Substitutions in a minibinder against a Nudix hydrolase domain

A tryptophan, set beside a phenylalanine on a helix, marked the binding site on the target, a Nudix hydrolase domain-containing protein from the Terrabacteria group. All structures and binding effects described here came from computation, not measurement.

Target sequence: MVVSAGLLLHRTGPSGPEVFLAHMGGPFWRNRPRAWSIPKGLVEAGEQPDATALREFAEEIGVPAPVGAADLTDLGEFRQASGKRVRVFAAAASGFSVDTVRSNTVRLELPRGSGRFVEVPEVDDARWVGVDQARELVVAGQVPALDALVALGS

Starting binder, 88 residues: MTRQEELIQLMMDTAFDIQSDAFTIARQNGGRGLVLVVLEPGPDGVSPDLRMTISPELSPKNAESVEAYAARFFELQGELREERRKAQ

Co-folded model of the target and the binder:
Amino acid sequence: MVVSAGLLLHRTGPSGPEVFLAHMGGPFWRNRPRAWSIPKGLVEAGEQPDATALREFAEEIGVPAPVGAADLTDLGEFRQASGKRVRVFAAAASGFSVDTVRSNTVRLELPRGSGRFVEVPEVDDARWVGVDQARELVVAGQVPALDALVALGS
Amino acid sequence: MTRQEELIQLMMDTAFDIQSDAFTIARQNGGRGLVLVVLEPGPDGVSPDLRMTISPELSPKNAESVEAYAARFFELQGELREERRKAQ
């Protein structure tokens, strides 16, 4: 059963292949290892996973995905540490860039029980990263998706 | 990587998944935080401490998933405590 779907944009960069990653928002993740992810989110009732990948990219990154359903290559399903399964779609996007991420925010009480609230963006950074670096930056369960992309001969 | 380091990474990755789902669920529900997640450094200063509140309004399917992920997190936490006890 697919729980989430993600969009793995890729391009040819000056030092080799690059992928587009999003950084988890909030103060806890700011200086933590493996706090980057393929943009992804939960599949809604009645929604196909490829549509989810495109919708979630737009919602998390704040701009429309630069590709459509016809441009997607299905890399398959990948299991993360929680047991979550993520369907990952790849697409080439050589001309795409963002300067500043505008992601939705959630209001959190920090510290817990303090009566103090902060606005935490869902994604607080998003950028192109060389694939070798990406293997070190993503949630570890997503490394096989990066390997699947490379295996396509991108 | 030591076994303790592996368990900490698995806890971090599991917490990441839980927070990601909590954000998505809020977006799907008009900005309402139906799964409230607070992550802080644990007593060891390195592993995560997870606190979570699930609204009774959350769909049974989403509640089941989030509860399973939380159970995984706390299982890993218990394994880490045991690994540390063995190392003393």
């Amino acid at each position: 059963m697919v729980v989430s779907a993600g969009l793995l944009l890729h391009r040819t960069g000056p030092s080799g292949p690059e992928v587009f990653l999003a950084h988890m928002g909030g103060p806890f993740w700011r200086n933590r290892p493996r706090a980057w992810s393929i943009p992804k989110g939960l599949v809604e009732a009645g929604e196909q996973p490829d549509a989810t990948a495109l919708r979630e990219f737009a919602e998390e990154i704040g701009v429309p995905a630069p590709v459509g359903a016809a441009d997607l290559t299905d890399l398959g399903e990948f299991r993360q540490a929680s047991g979550k399964r993520v369907r990952v779609f790849a697409a080439a996007a050589s001309g795409f860039s963002v300067d500043t991420v505008r992601s939705n925010t959630v209001r959190l009480e920090l510290p817990r029980g303090s009566g103090r609230f902060v606005e935490v963006p869902e994604v607080d950074d998003a950028r192109w990263v060389g694939v070798d670096q990406a293997r070190e930056l993503v949630v570890a369960g997503q490394v096989p998706a990066l390997d699947a992309l490379v295996a396509l001969g991108s | 990587m030591t076994r303790q380091e592996e368990l900490i990474q698995l806890m971090m990755d599991t917490a990441f998944d839980i927070q990601s789902d909590a954000f998505t669920i809020a977006r799907q529900n008009g900005g309402r935080g139906l799964v409230l997640v607070v992550l802080e450094p644990g007593p060891d200063g390195v592993s995560p401490d997870l606190r979570m509140t699930i609204s009774p309004e959350l769909s049974p399917k989403n509640a089941e998933s989030v509860e399973a992920y939380a159970a995984r997190f706390f299982e890993l936490q218990g394994e880490l405590r045991e690994e540390r006890r063995k190392a003393q």

Each design was made from, and compared with, the best one so far, called the template.

With leucine in place of Lys61, binding to the target probably deteriorated. On the binder's second helix, lysine had only grazed target Met1, and leucine only grazed target Val2. These contacts did not explain the loss.

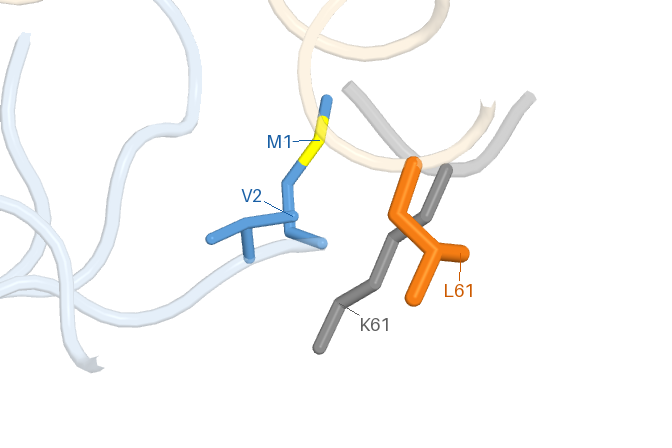
Leucine in place of Lys61 near target Met1 and Val2, with the old side chain gray, the new one orange and target residues blue. Only one of the repeated predictions is pictured each time, with dashes for its possible hydrogen bonds; the text goes by what most predictions agree on, which may be fewer bonds.

The design with aspartate in place of Phe16 and arginine in place of Tyr69 was expected to bind far less tightly than the template. On the first helix, Phe16 had nestled among target Met24, Trp29, Ala35, Ser37 and Val139; on the second, Tyr69 had rested on target Ser82 and Lys84. No reliable complex emerged. Putting a charge into a largely nonpolar pocket was a plausible cause, but neither substitution was tested alone.

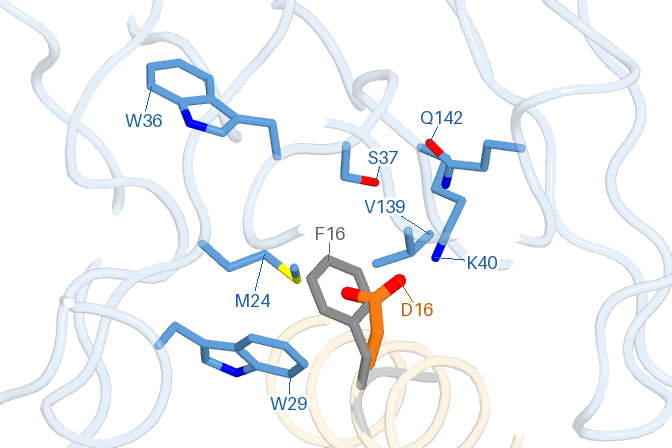
Aspartate in place of Phe16, with target Met24, Trp29, Ser37 and Val139.

Tyrosine in place of Arg27 greatly weakened predicted binding. This first-helix arginine had formed salt bridges with target Glu56, Glu59, Glu60 and Glu122, despite lying near target Arg55. The variant could not be placed on the target with confidence, perhaps because the rigid ring fitted this charged pocket poorly.

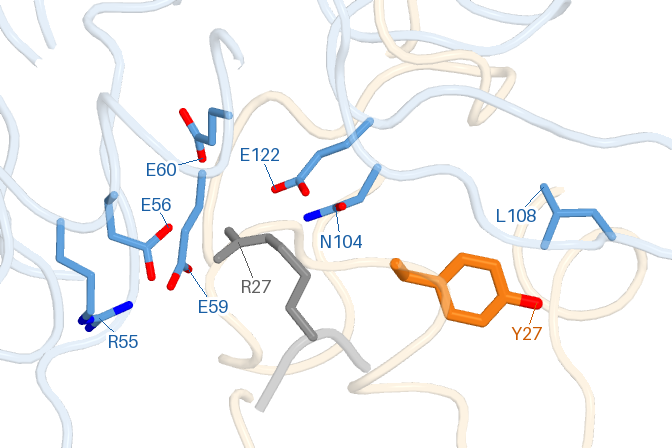
Tyrosine in place of Arg27, overlaid on the template's pose, with target Arg55, Glu56, Glu59, Glu60 and Glu122.

With lysine in place of Ala15, binding probably deteriorated sharply. The first-helix alanine had just brushed target Trp29, whereas lysine pressed against both Phe28 and Trp29. Binder Leu39, Val46 and Pro48 lost contacts with target Trp29, Arg32 and Phe28, respectively, suggesting that the long, charged chain pushed its neighbors away.

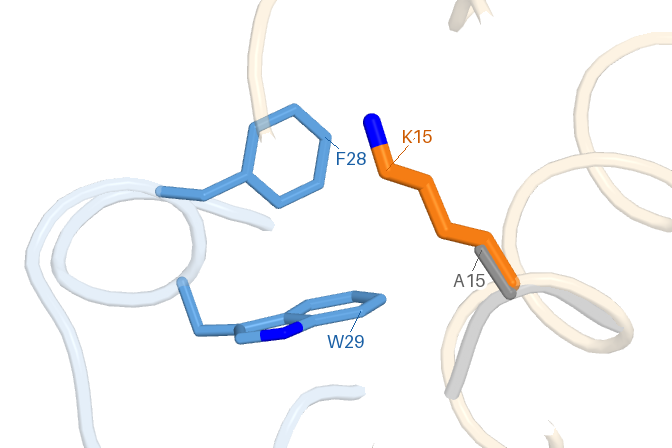
Lysine in place of Ala15, with target Phe28 and Trp29.

The design with leucine in place of Arg27 was expected to bind about as well as the template. Leucine still touched target Asn104 but made no salt bridges, and binder Phe23 exchanged target Met24 for Pro121. The charge thus seemed dispensable, pointing to shape or bulk as the trouble with tyrosine. The template kept arginine.

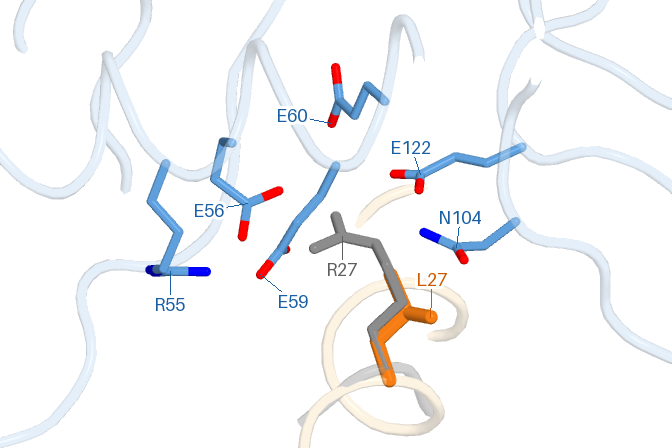
Leucine in place of Arg27, with target Asn104 and the surrounding glutamates.

Arginine in place of Val46 roughly preserved predicted binding. Either residue in this binder loop hydrogen-bonded to target Arg32 through its backbone, which likely made the side chain unimportant. Valine stayed.

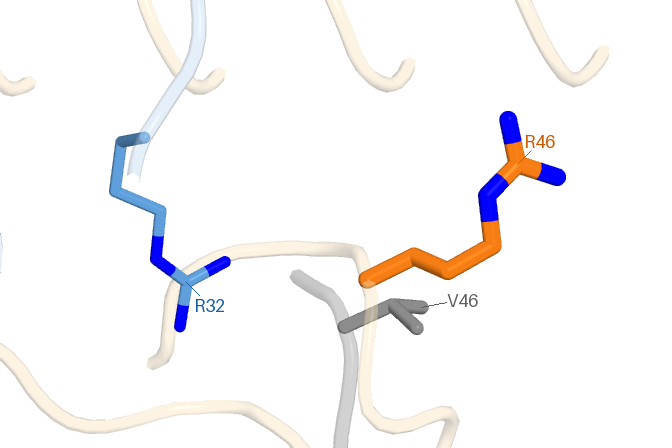
Arginine in place of Val46, with target Arg32.

With glutamate in place of Ala15 and glutamine in place of Arg72, binding probably fell steeply. Glutamate only skimmed target Phe28 and Trp29. On the second helix, glutamine turned arginine's faint contacts into a hydrogen bond to the backbone of target Ala81 and packing against Ser82. The contacts offered no clear cause. A charge beside the aromatic pair was suspect, as with lysine, but the two substitutions were not separated.

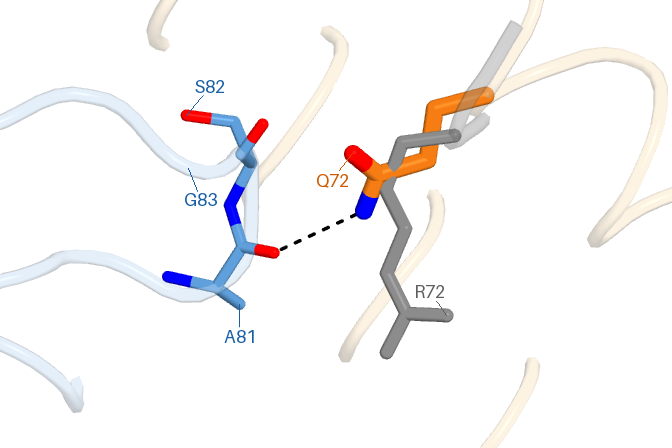
Glutamine in place of Arg72, with target Ala81, Ser82 and Gly83.

The design with aspartate in place of Met12 was expected to bind more tightly than the template. The first-helix methionine had lain against target Phe28, Trp29 and Arg32. Aspartate traded that packing for a salt bridge with Arg32, while binder Gln9 gained a hydrogen bond and packing with target Arg34. This basic loop apparently suited an acidic partner, and the design became the template.

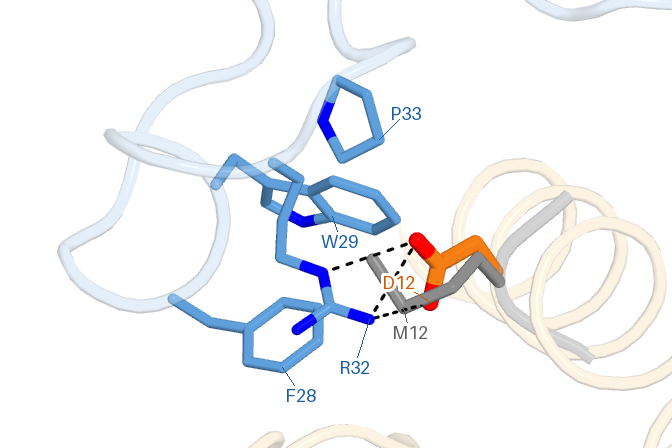
Aspartate in place of Met12, with target Phe28, Trp29 and Arg32.

Asparagine in place of Tyr69 weakened predicted binding. It scarcely reached target Ser82 and Lys84, where the ring had rested, and binder Gln28 lost a hydrogen bond to target Glu44. Asparagine was likely too short to bridge the gap.

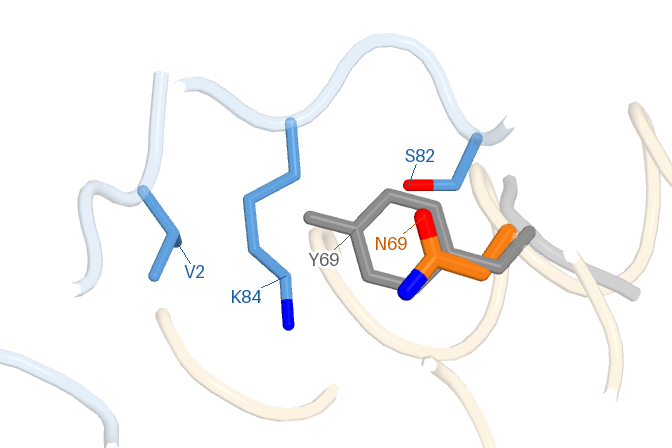
Asparagine in place of Tyr69, with target Ser82 and Lys84.

With tryptophan in place of Arg51, binding probably persisted much as before. In this template, the arginine on the binder's second strand had no lasting target contact. Tryptophan leaned on target Arg112, but the added contact brought no evident benefit and was not retained.

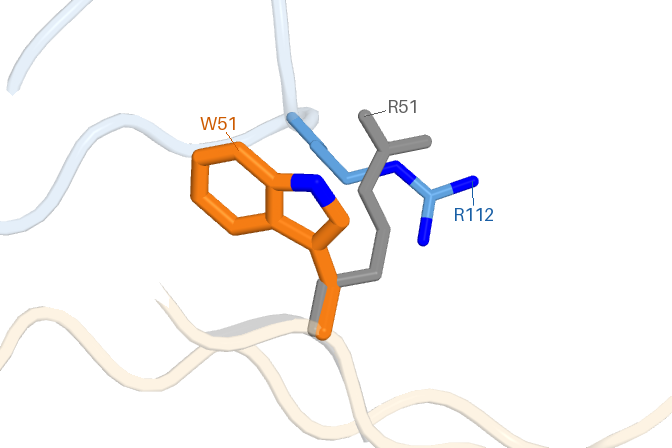
Tryptophan in place of Arg51, with target Arg112.

The design with glutamine in place of Gly33 and histidine in place of Val38 was expected to bind more tightly than the template. The loop glycine had made no stable contact, and the first-strand valine had hardly reached target Glu109. Glutamine met target Val106 and hydrogen-bonded to the backbone of Arg107; histidine lay against target Leu108 and Arg112 and hydrogen-bonded to the backbone of Glu109. Binder Gln19 lost its hydrogen bonds to target Gly25 and Trp29, packing against the latter instead. Longer polar side chains seemed to suit the exposed backbone of this target strand, though neither could be credited alone. Both entered the template.

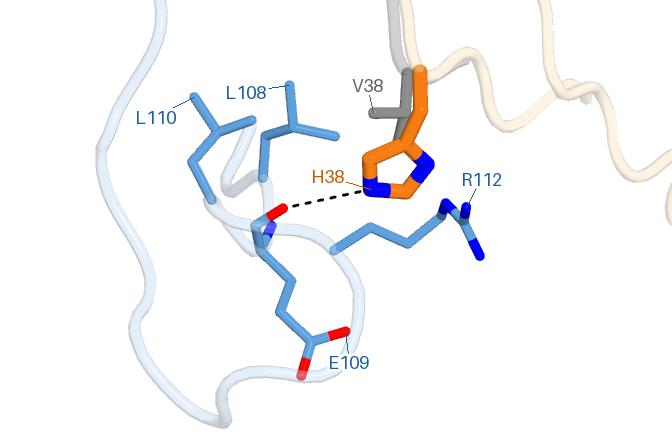
Histidine in place of Val38, with target Leu108, Glu109 and Arg112.

Asparagine in place of Phe23 left predicted binding about the same. The first-helix ring had touched target Met24, Val106, Val120, Pro121 and Glu122, and asparagine kept only Glu122. New packing elsewhere, including binder Gln33 against target Arg107, may have compensated. Phenylalanine remained in the template.

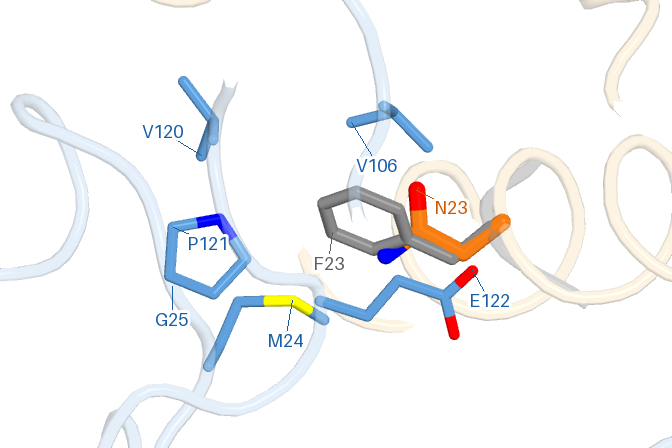
Asparagine in place of Phe23, with target Met24, Val106, Val120, Pro121 and Glu122.

With glutamine in place of Tyr69, binding probably held about level. One methylene longer than asparagine, glutamine maintained the packing against target Ser82 and Lys84, suggesting that reach mattered more than aromaticity. The template was unchanged.

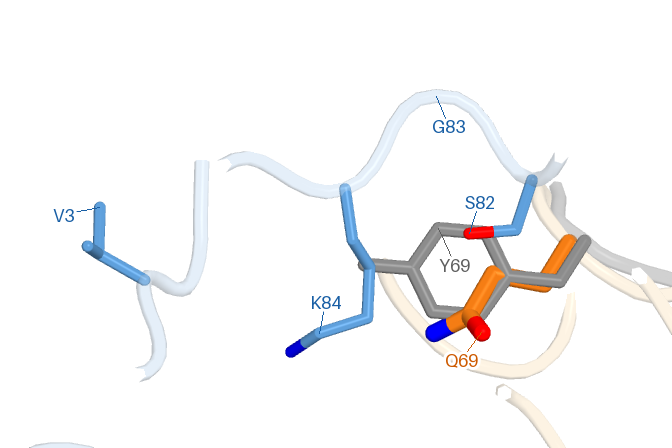
Glutamine in place of Tyr69, with target Ser82, Gly83 and Lys84.

The design with aspartate in place of Gln9 was expected to bind about as well as the template. This first-helix position lost its hydrogen bond and packing with target Arg34, and no salt bridge replaced them. That contact apparently contributed little, although glutamine was kept.

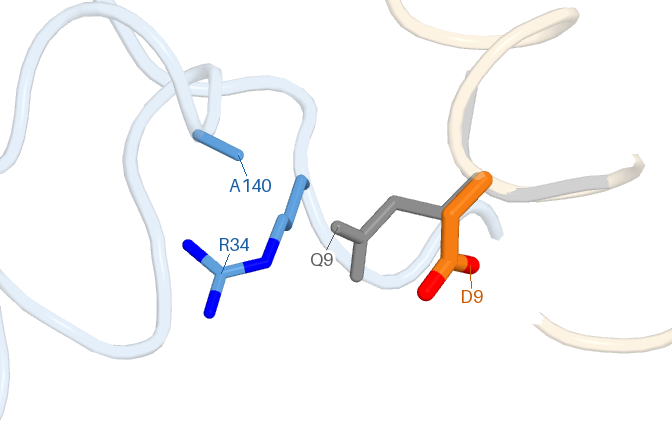
Aspartate in place of Gln9, with target Arg34 and Ala140.

Lysine in place of Gln28, together with proline in place of Leu39, greatly weakened predicted binding. The first-helix lysine added a salt bridge to the existing contact with target Glu44, and proline, like leucine, met target Phe28 and Trp29. However, binder His38 lost its hydrogen bond to target Glu109, and binder Gln33 and Phe23 parted from target Val106 and Pro121, respectively. Proline, which lacks a backbone amide hydrogen, may have distorted the first strand, but its effect was not isolated.

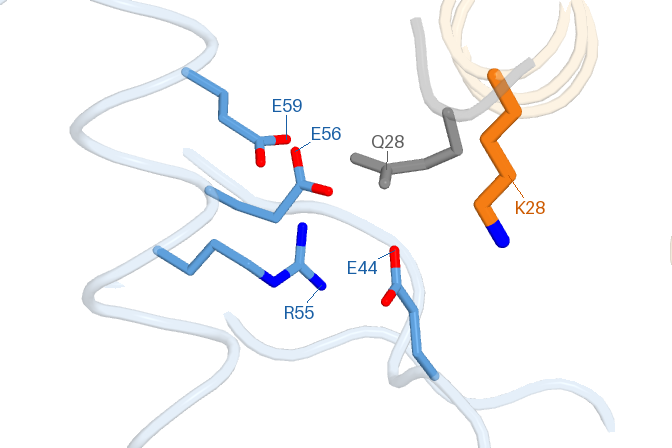
Lysine in place of Gln28, with target Glu44, Arg55, Glu56 and Glu59.

With alanine in place of Val46, binding probably stayed about the same. The backbone hydrogen bond to target Arg32 survived, as it had with arginine, again implying a tolerant position. The substitution was not carried forward.

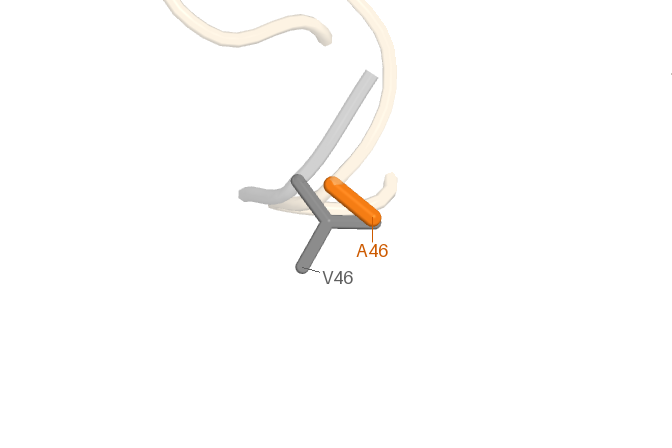
Alanine in place of Val46, with no target residue near enough to be drawn.

The best design combined aspartate in place of Met12, glutamine in place of Gly33 and histidine in place of Val38. It was predicted to bind far better than the starting binder, with a confidently modelled interface.

Final sequence: MTRQEELIQLMDDTAFDIQSDAFTIARQNGGRQLVLVHLEPGPDGVSPDLRMTISPELSPKNAESVEAYAARFFELQGELREERRKAQ

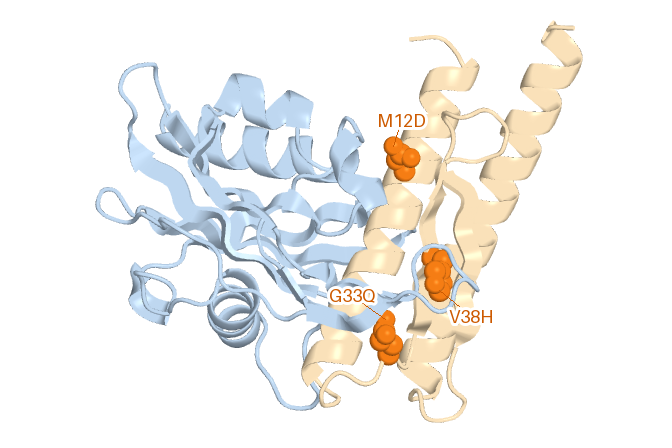
The final complex, with the target pale blue, the binder pale orange and the substituted Asp12, Gln33 and His38 side chains as orange spheres.

Overall, the predictions favored a first helix with an acid at position 12 facing target Arg32, a small residue at 15 beside target Trp29, and phenylalanine at 16 in the adjoining nonpolar pocket. Binder Asp17, Ser20 and Asp21 supplied polar contacts but were never varied. Beyond that helix, the predictions favored polar side chains at 33 and 38, tested only together, that reached the target's backbone, and enough length at 69 to meet target Ser82 and Lys84. Binder position 27 accepted arginine or leucine, and 9, 23, 46 and 51 tolerated the substitutions tried. The models argued against lysine at 15, tyrosine at 27, leucine at 61 and asparagine at 69 and, less certainly because they came in paired substitutions, against acids at 15 or 16 and proline at 39.